# Shaping a minibinder for a dihydrofolate reductase family protein

An arginine on a surface loop stands out at this site, offering a positive charge beside a largely hydrophobic cleft. It belongs to the target, a dihydrofolate reductase family protein from Desulfosarcina, whose sequence here may cover just one domain. None of these binders has been made or assayed, and all structures and outcomes are computed.

Target sequence: AGVMIMGSTTFDTIGRVLPGRKTIVMTRNLDRRSDRDDLEFTQAPPEQIIAELASQGYEEAVVVGGAKINQLFAAKGLIDELILTLSPFAFGTGLSIFSGAVDLKLALKSFCQIDENTLCVRYRVIHPK

Starting binder, 87 residues: SNLRRVVLVAHIMNIVPENVEKQIDLALKIARRLGNHAVKASFAAPVKYYVLNEPGISEEDRRRYVRRLDRILDLIDRLAAEAARRQ

The predicted pose of the binder on its target:
């Protein structure tokens, strides 16, 4: 079973919960609550979320944005792998993966083509010693 | 119990009002190929967020794009539900 971690804006844009996995929504709104076993709203920092998931027996968590959530996990050194889909468009503008400065060292693990012009790459994050 | 890894899934997206339709076309192609909720959250939802908030998109185009994106999100839900039942 999988776990997805996302910000409230991403969750609200999607507008629903997915069966077959646990969704954790990071939000500052203390009034957001869920009666569902597979949906949790939390104000906990990333480290506490990861520790709690580990204690519940989960082996993997997938962080899916937005940029503020990605930044929080990256700043704490909590990201182990990065999977990026590169759309085949190049302009000087776009949506940022991170909301601020990051300095991640990456080792290429694998890559594949999704289609003729779309690349999906997987990196391992090299953590400092 | 040990959480063995945290994986960040993201889409490097260069998006402007002029390429939104191409981004929607790509989101549909990816959804048909992969059909999981990480694609929904990391690809289709960010395009929808951009469309909802970009002042350079006309209201007529905004409505049209949102309808297409909601159908893609619905497709991803159906494909993900099918995959979950097989497990």
């Amino acid at each position: 079973a999988g776990v997805m971690i996302m910000g409230s804006t991403t969750f609200d844009t999607i507008g629903r919960v997915l069966p077959g996995r646990k969704t954790i929504v990071m939000t500052r709104n203390l009034d957001r609550r869920s009666d569902r076993d597979d949906l949790e709203f939390t104000q906990a920092p990333p480290e506490q979320i990861i520790a709690e998931l580990a204690s519940q027996g989960y082996e993997e968590a997938v962080v899916v944005g937005g940029a503020k959530i990605n930044q929080l996990f990256a700043a704490k050194g909590l990201i182990d792998e990065l999977i990026l889909t590169l759309s085949p468009f190049a302009f000087g503008t776009g949506l940022s993966i991170f909301s601020g400065a990051v300095d991640l060292k990456l080792a290429l693990k694998s890559f594949c083509q999704i289609d003729e012009n779309t690349l999906c790459v997987r990196y391992r994050v090299i953590h400092p010693k | 119990s040990n959480l063995r890894r945290v994986v960040l899934v993201a889409h490097i997206m260069n998006i402007v009002p002029e390429n939104v339709e191409k981004q929607i076309d790509l989101a549909l192609k990816i959804a048909r190929r992969l059909g999981n909720h990480a694609v929904k959250a990391s690809f289709a939802a960010p395009v929808k967020y951009y469309v909802l908030n970009e002042p350079g998109i006309s209201e007529e185009d905004r409505r049209r794009y949102v309808r297409r994106l909601d159908r893609i999100l619905d497709l991803i839900d159906r494909l993900a539900a099918e995959a979950a039942r097989r497990q």

The arginine is target R16, which the binder's third helix approaches with D74 and D77. The binder's strand runs between two target strands, hydrogen bonding to both, while its first helix lies near target F89 and its second near target T13 and I14. Each variant is built on, and compared with, the incumbent, the best design so far.

## 1. V47→I

Q: What does V47→I do in the binder's second helix?

A: It is predicted to be tolerated. Neither side chain makes steady contact with the target, so the extra carbon probably has nothing to grip. The starting design remains the incumbent.

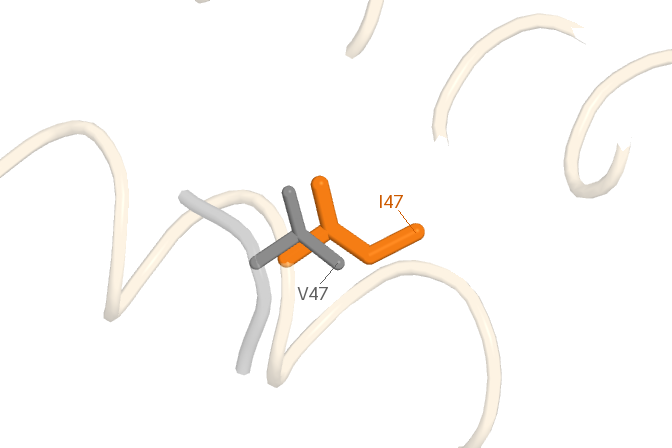
V47→I, with the old side chain gray and the new one orange; target residues, blue in these close-ups, are too distant to be drawn here. Dashes in these pictures mark polar contacts in a single prediction; some don't hold up in repeat predictions, and the text doesn't count them.

## 2. L3→N + K48→D

Q: How does the binder fare with L3→N in its opening loop and K48→D in its second helix?

A: The pair is predicted to be severely damaging and is dropped. In the incumbent, L3 rests against target I50, A54 and Y58 through E60, while K48 hydrogen bonds to the backbone of target T13. The variant cannot be placed reliably on the target. Lost hydrophobic packing, the charge reversal or both could be responsible.

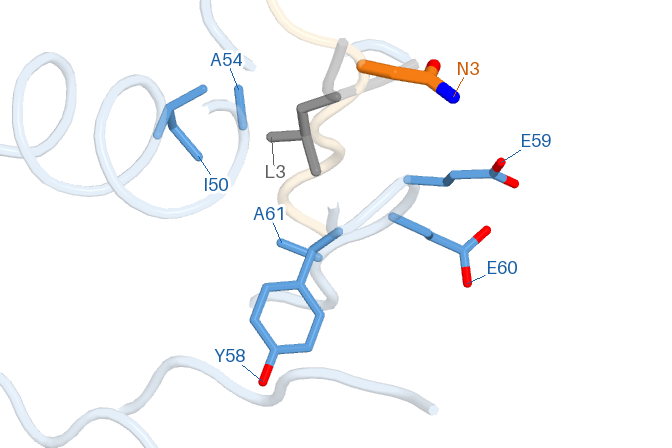
L3→N, with the variant overlaid on the earlier pose, beside target I50, A54 and Y58.

## 3. K40→I

Q: What follows from K40→I in the second helix?

A: Predicted binding is essentially unchanged, and the incumbent stays. K40 touches target I14 but sits near the like charge of target R16. Isoleucine has no steady contact, so relief from repulsion may offset the lost packing.

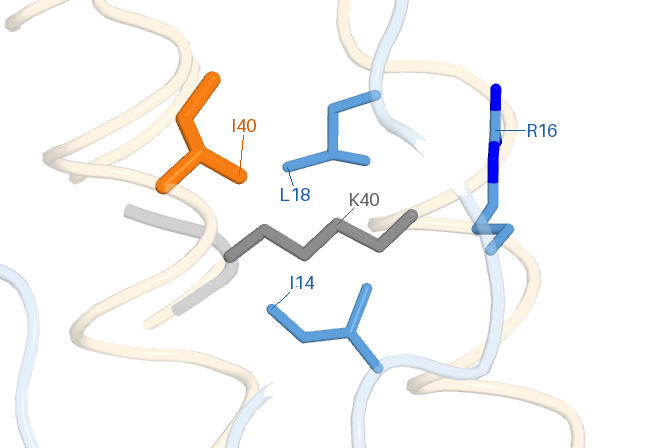
K40→I near target I14, R16 and L18.

## 4. V7→K

Q: How does V7→K in the binder's strand turn out?

A: It is predicted to impair binding and is discarded. Lysine keeps valine's backbone hydrogen bonds and its packing against target E60, E81 and I83. It adds a salt bridge to E60, but also approaches the positive target R122. That repulsion, or losing a branched residue well suited to strands, may outweigh the new bridge.

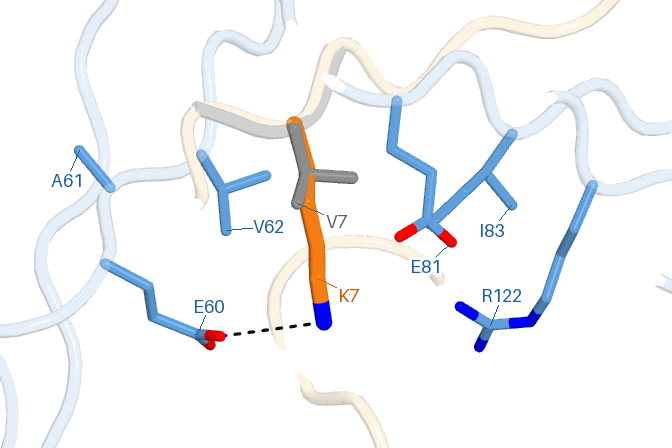
V7→K among target E60, E81, I83 and R122.

## 5. Y49→F

Q: What is the effect of Y49→F in the second helix?

A: The substitution is predicted to be tolerated, though it is not kept. Both rings lie against target T9, which suggests that the tyrosine hydroxyl contributes little.

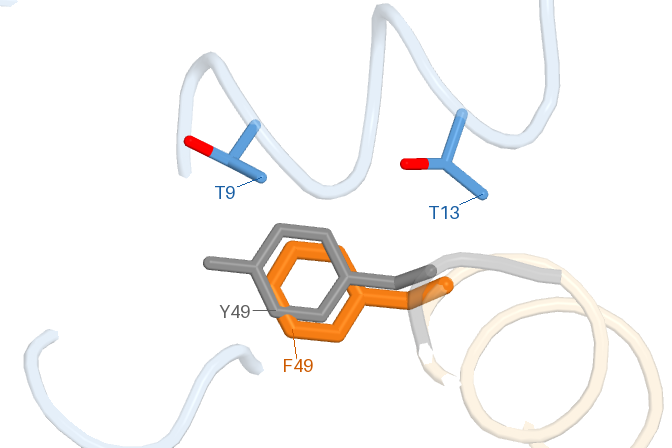
Y49→F beside target T9 and T13.

## 6. N2→D + V6→Y

Q: What happens with N2→D in the opening loop and V6→Y in the strand?

A: The predicted effect is negative, so the incumbent stands. N2 only grazes the target, and aspartate makes no steady contact. Tyrosine retains valine's contact with target I50 and adds A61, while binder L3 loses I50, A54 and Y58. The ring may crowd out that leucine, but the two substitutions cannot be judged separately.

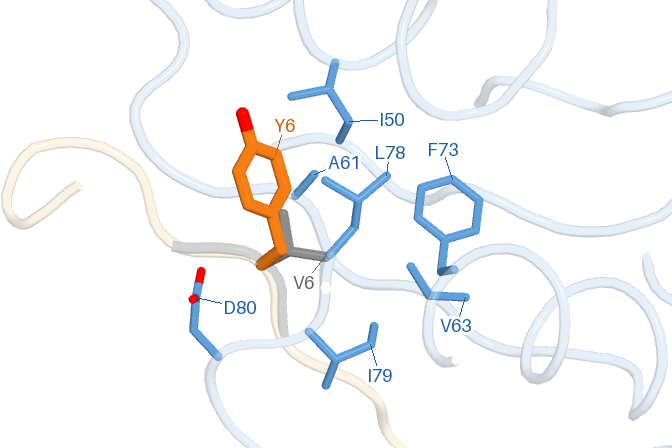
V6→Y among target I50, A61, F73 and L78.

## 7. V6→T

Q: What about V6→T alone at that strand position?

A: Predicted binding is about the same, and valine stays. Threonine gives up the packing against target I50 but preserves the backbone hydrogen bonds to target D80 and E81. A small, branched shape may be enough here.

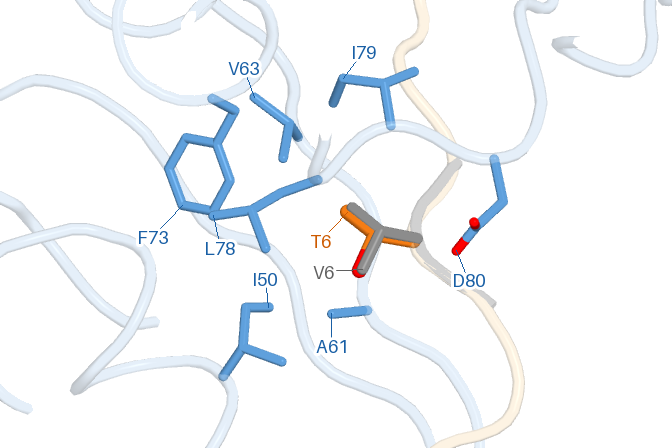
V6→T near target I50, I79 and D80.

## 8. V16→P

Q: How does V16→P fare in the loop after the binder's strand?

A: Predicted binding is sharply reduced, and the variant is dropped. Proline touches target F91 just as valine does, but binder M13 and N14 lose hydrogen bonds to the backbone of target L95 and F89. Proline's rigid ring may distort the loop. The L95 bond also disappears in tolerated variants, so its loss alone is a poor explanation.

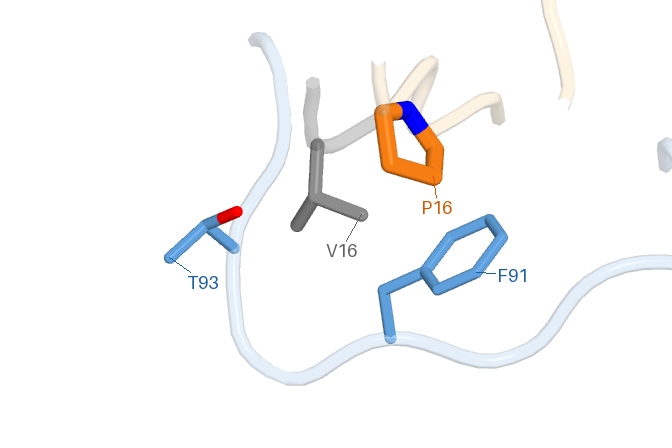
V16→P beside target F91 and T93.

## 9. A45→S

Q: What does A45→S do in the second helix?

A: It is predicted to be damaging, so alanine stays. Alanine nestles against target T13 and I14, whereas serine keeps only I14. A hydroxyl that finds no hydrogen-bond partner on the target is probably costly in this close fit.

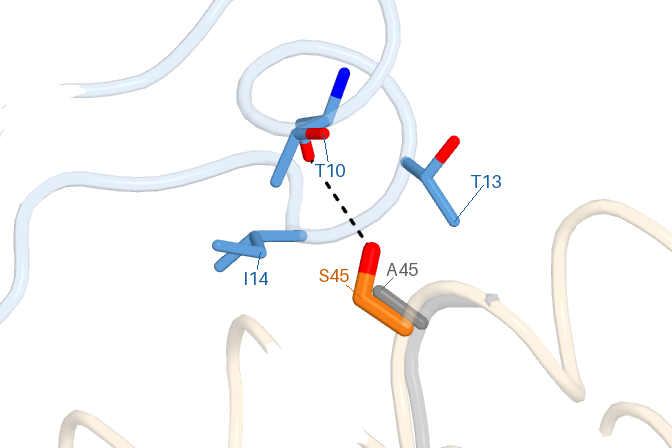
A45→S beside target T10, T13 and I14.

## 10. R5→P

Q: What comes of R5→P near the start of the strand?

A: Predicted binding is roughly unchanged, and the incumbent is retained. Proline loses arginine's salt bridges to target E60 and E81 and its backbone bond to E59, while still touching both E60 and E81 and bonding to A61. Those bridges may be worth little, as is common where water competes for the charges.

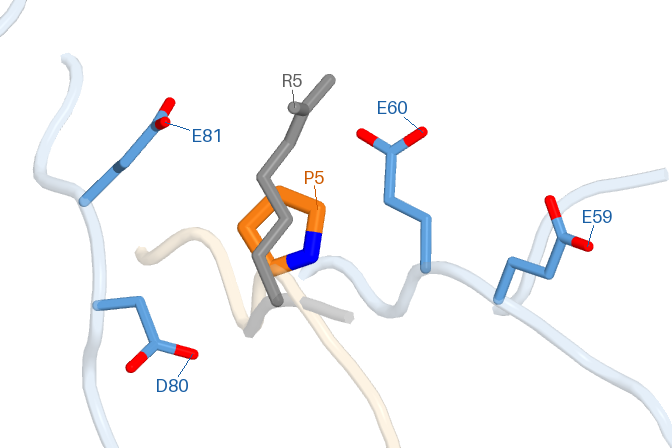
R5→P near target E59, E60 and E81.

## 11. A41→N

Q: How does the second helix respond to A41→N?

A: The predicted effect is negative, and the substitution is discarded. Alanine sits against target V64, while asparagine leaves it and touches target L18. A larger, polar amide is probably ill suited to these hydrophobic neighbours.

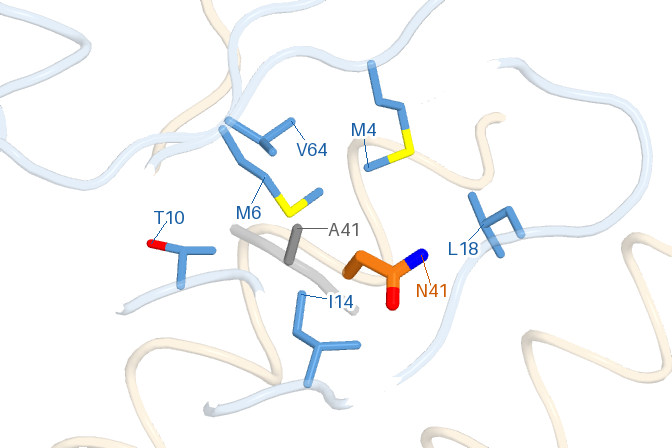
A41→N among target M4, I14, L18 and V64.

## 12. Q23→L

Q: What is the result of Q23→L in the binder's first helix?

A: It is predicted to improve binding, and this variant becomes the incumbent. Both side chains lie against target F89, but leucine offers the ring a fully nonpolar surface, a likely source of the gain. Binder N19 also comes to touch F89, and binder H11 gains a hydrogen bond to target T85.

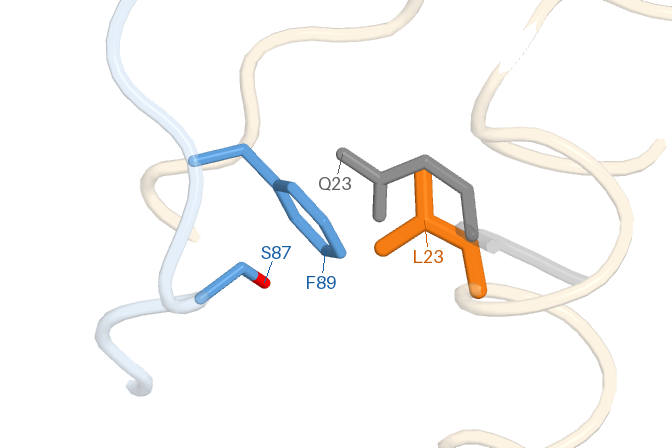
Q23→L beside target S87 and F89.

## 13. D77→S

Q: What does D77→S do in the third helix?

A: Predicted binding is improved, so S77 joins L23 in the new incumbent. In the Q23→L design, D77 lies against target P19 and no longer bridges to target R16. Serine only brushes that loop, and binder D70 now forms a salt bridge with R16. Removing an unpaired charge may let the helix settle more favorably.

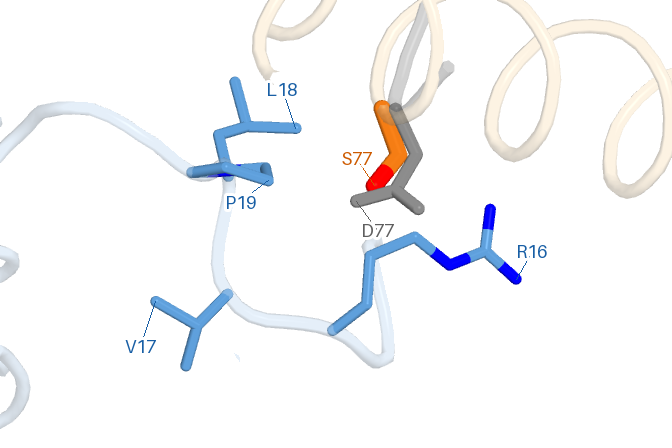
D77→S beside target R16, V17, L18 and P19.

## 14. L8→M

Q: How does L8→M in the middle of the strand compare?

A: It is predicted to be tolerated, and leucine is retained. Methionine meets the same target residues, V63, N70, I79, L82 and F98, and keeps the backbone bonds. This mostly hydrophobic pocket seems to accept either similarly sized side chain.

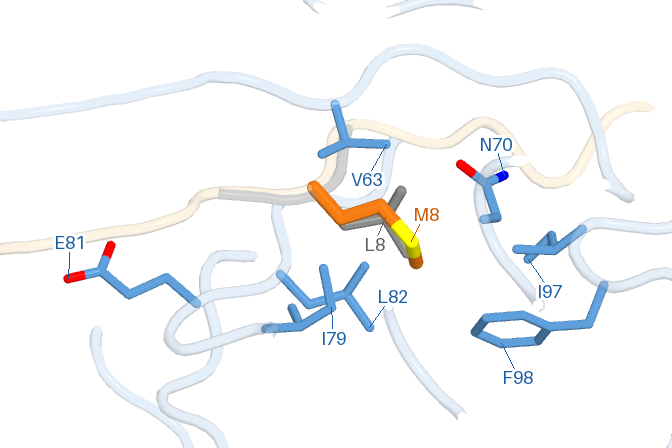
L8→M among target V63, N70, I79, L82 and F98.

## 15. N2→K

Q: What is the effect of N2→K in the opening loop?

A: Predicted binding is much the same, and the incumbent stays. Asparagine and lysine each only skim target A54, so the new charge apparently has little to act on.

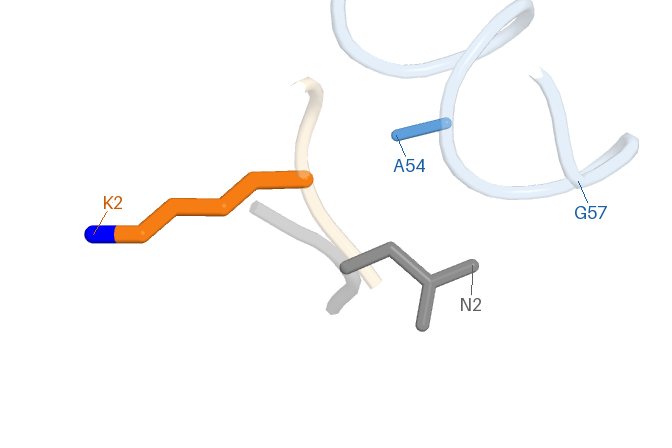
N2→K near target A54 and G57.

## 16. A38→W

Q: What happens with A38→W in the second helix?

A: The predicted effect is neutral, and alanine stays. Alanine touches target M4 and V62. Tryptophan reaches much further, meeting target M4, M6, F11, I14, V17, L18, R21 and T23 and hydrogen bonding to T23 and the L18 backbone. Meanwhile, binder V9 loses target V62 and binder I76 loses target L18. Making room for the ring may cancel what it gains.

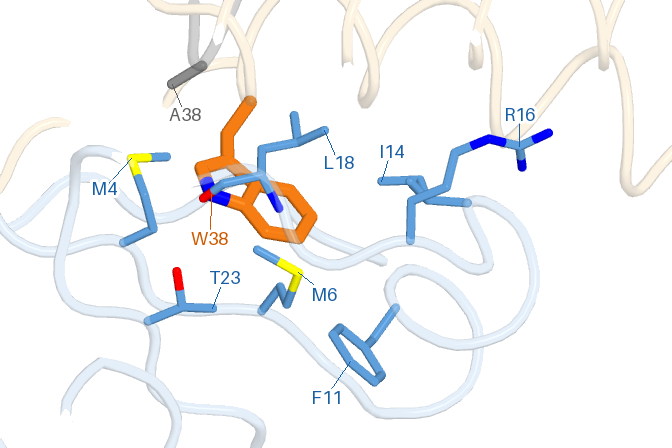
A38→W among target M4, M6, F11, L18 and T23.

## 17. K22→Y

Q: How does K22→Y fare in the first helix?

A: It is predicted to be tolerated and is not carried forward. Tyrosine keeps lysine's contact with target F89 and adds target P88, while binder N14 loses its hydrogen bond to the F89 backbone. The gain and loss may balance.

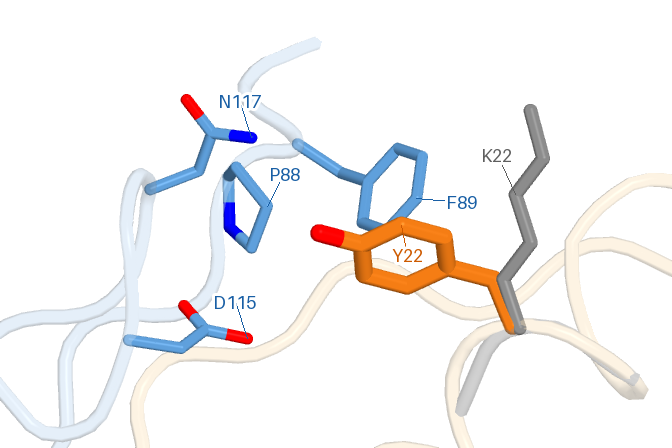
K22→Y beside target P88 and F89.

## 18. L3→F + D70→E

Q: What follows from L3→F in the opening loop and D70→E in the third helix?

A: The pair is predicted to be advantageous and becomes the incumbent. By this stage L3 only grazes target Y58 and E59, whereas phenylalanine settles against target I50, A54, E59, E60 and A61. Glutamate maintains aspartate's salt bridge to target R16. Renewed packing by the ring is a plausible cause, but neither substitution is examined alone.

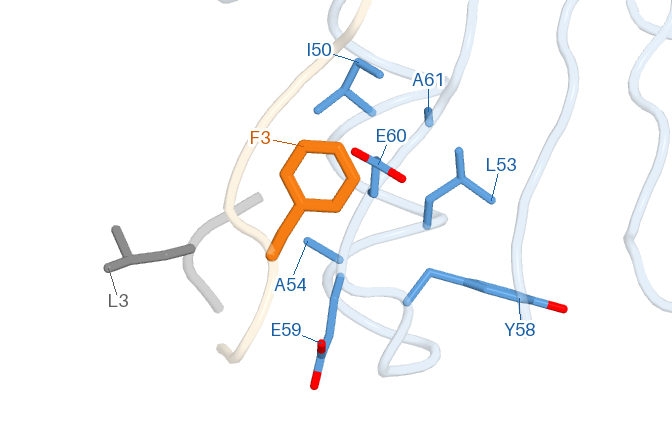
L3→F among target I50, A54, E59, E60 and A61.

## The best design

The overall best carries L3→F + Q23→L + D70→E + D77→S. Its predicted binding is greatly improved over the start, and its interface is modelled with confidence.

Final sequence: SNFRRVVLVAHIMNIVPENVEKLIDLALKIARRLGNHAVKASFAAPVKYYVLNEPGISEEDRRRYVRRLERILDLISRLAAEAARRQ

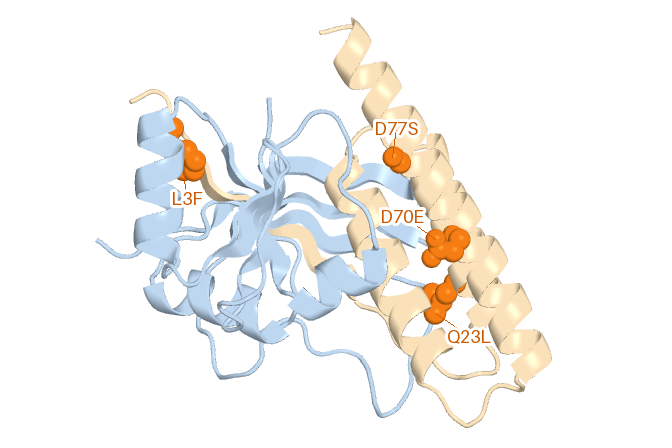
The final complex, with the target pale blue, the binder pale orange and the side chains that differ from the start as orange spheres.

## What this target wants

The predictions favor a binder strand, positions 5 to 12, that pairs with target A61 and V63 on one side and D80 through S87 on the other. Along it, they favor a small branched residue at 6, valine over lysine at 7, and leucine or methionine in the pocket at 8.

Around that strand, the favored binder has leucine at 23 against target F89 and alanines at 41 and 45 facing the cleft. Acidic residues at 70 and 74 pair with target R16, while serine is preferred to aspartate at 77. Phenylalanine at 3 covers target I50 and A54, although its predicted benefit is seen only together with E70.

The predictions argue against proline at binder position 16, asparagine at 41 and serine at 45, and against the pairs L3→N + K48→D and N2→D + V6→Y. Extra contacts alone, as with tryptophan at 38 or tyrosine at 22, bring no predicted gain.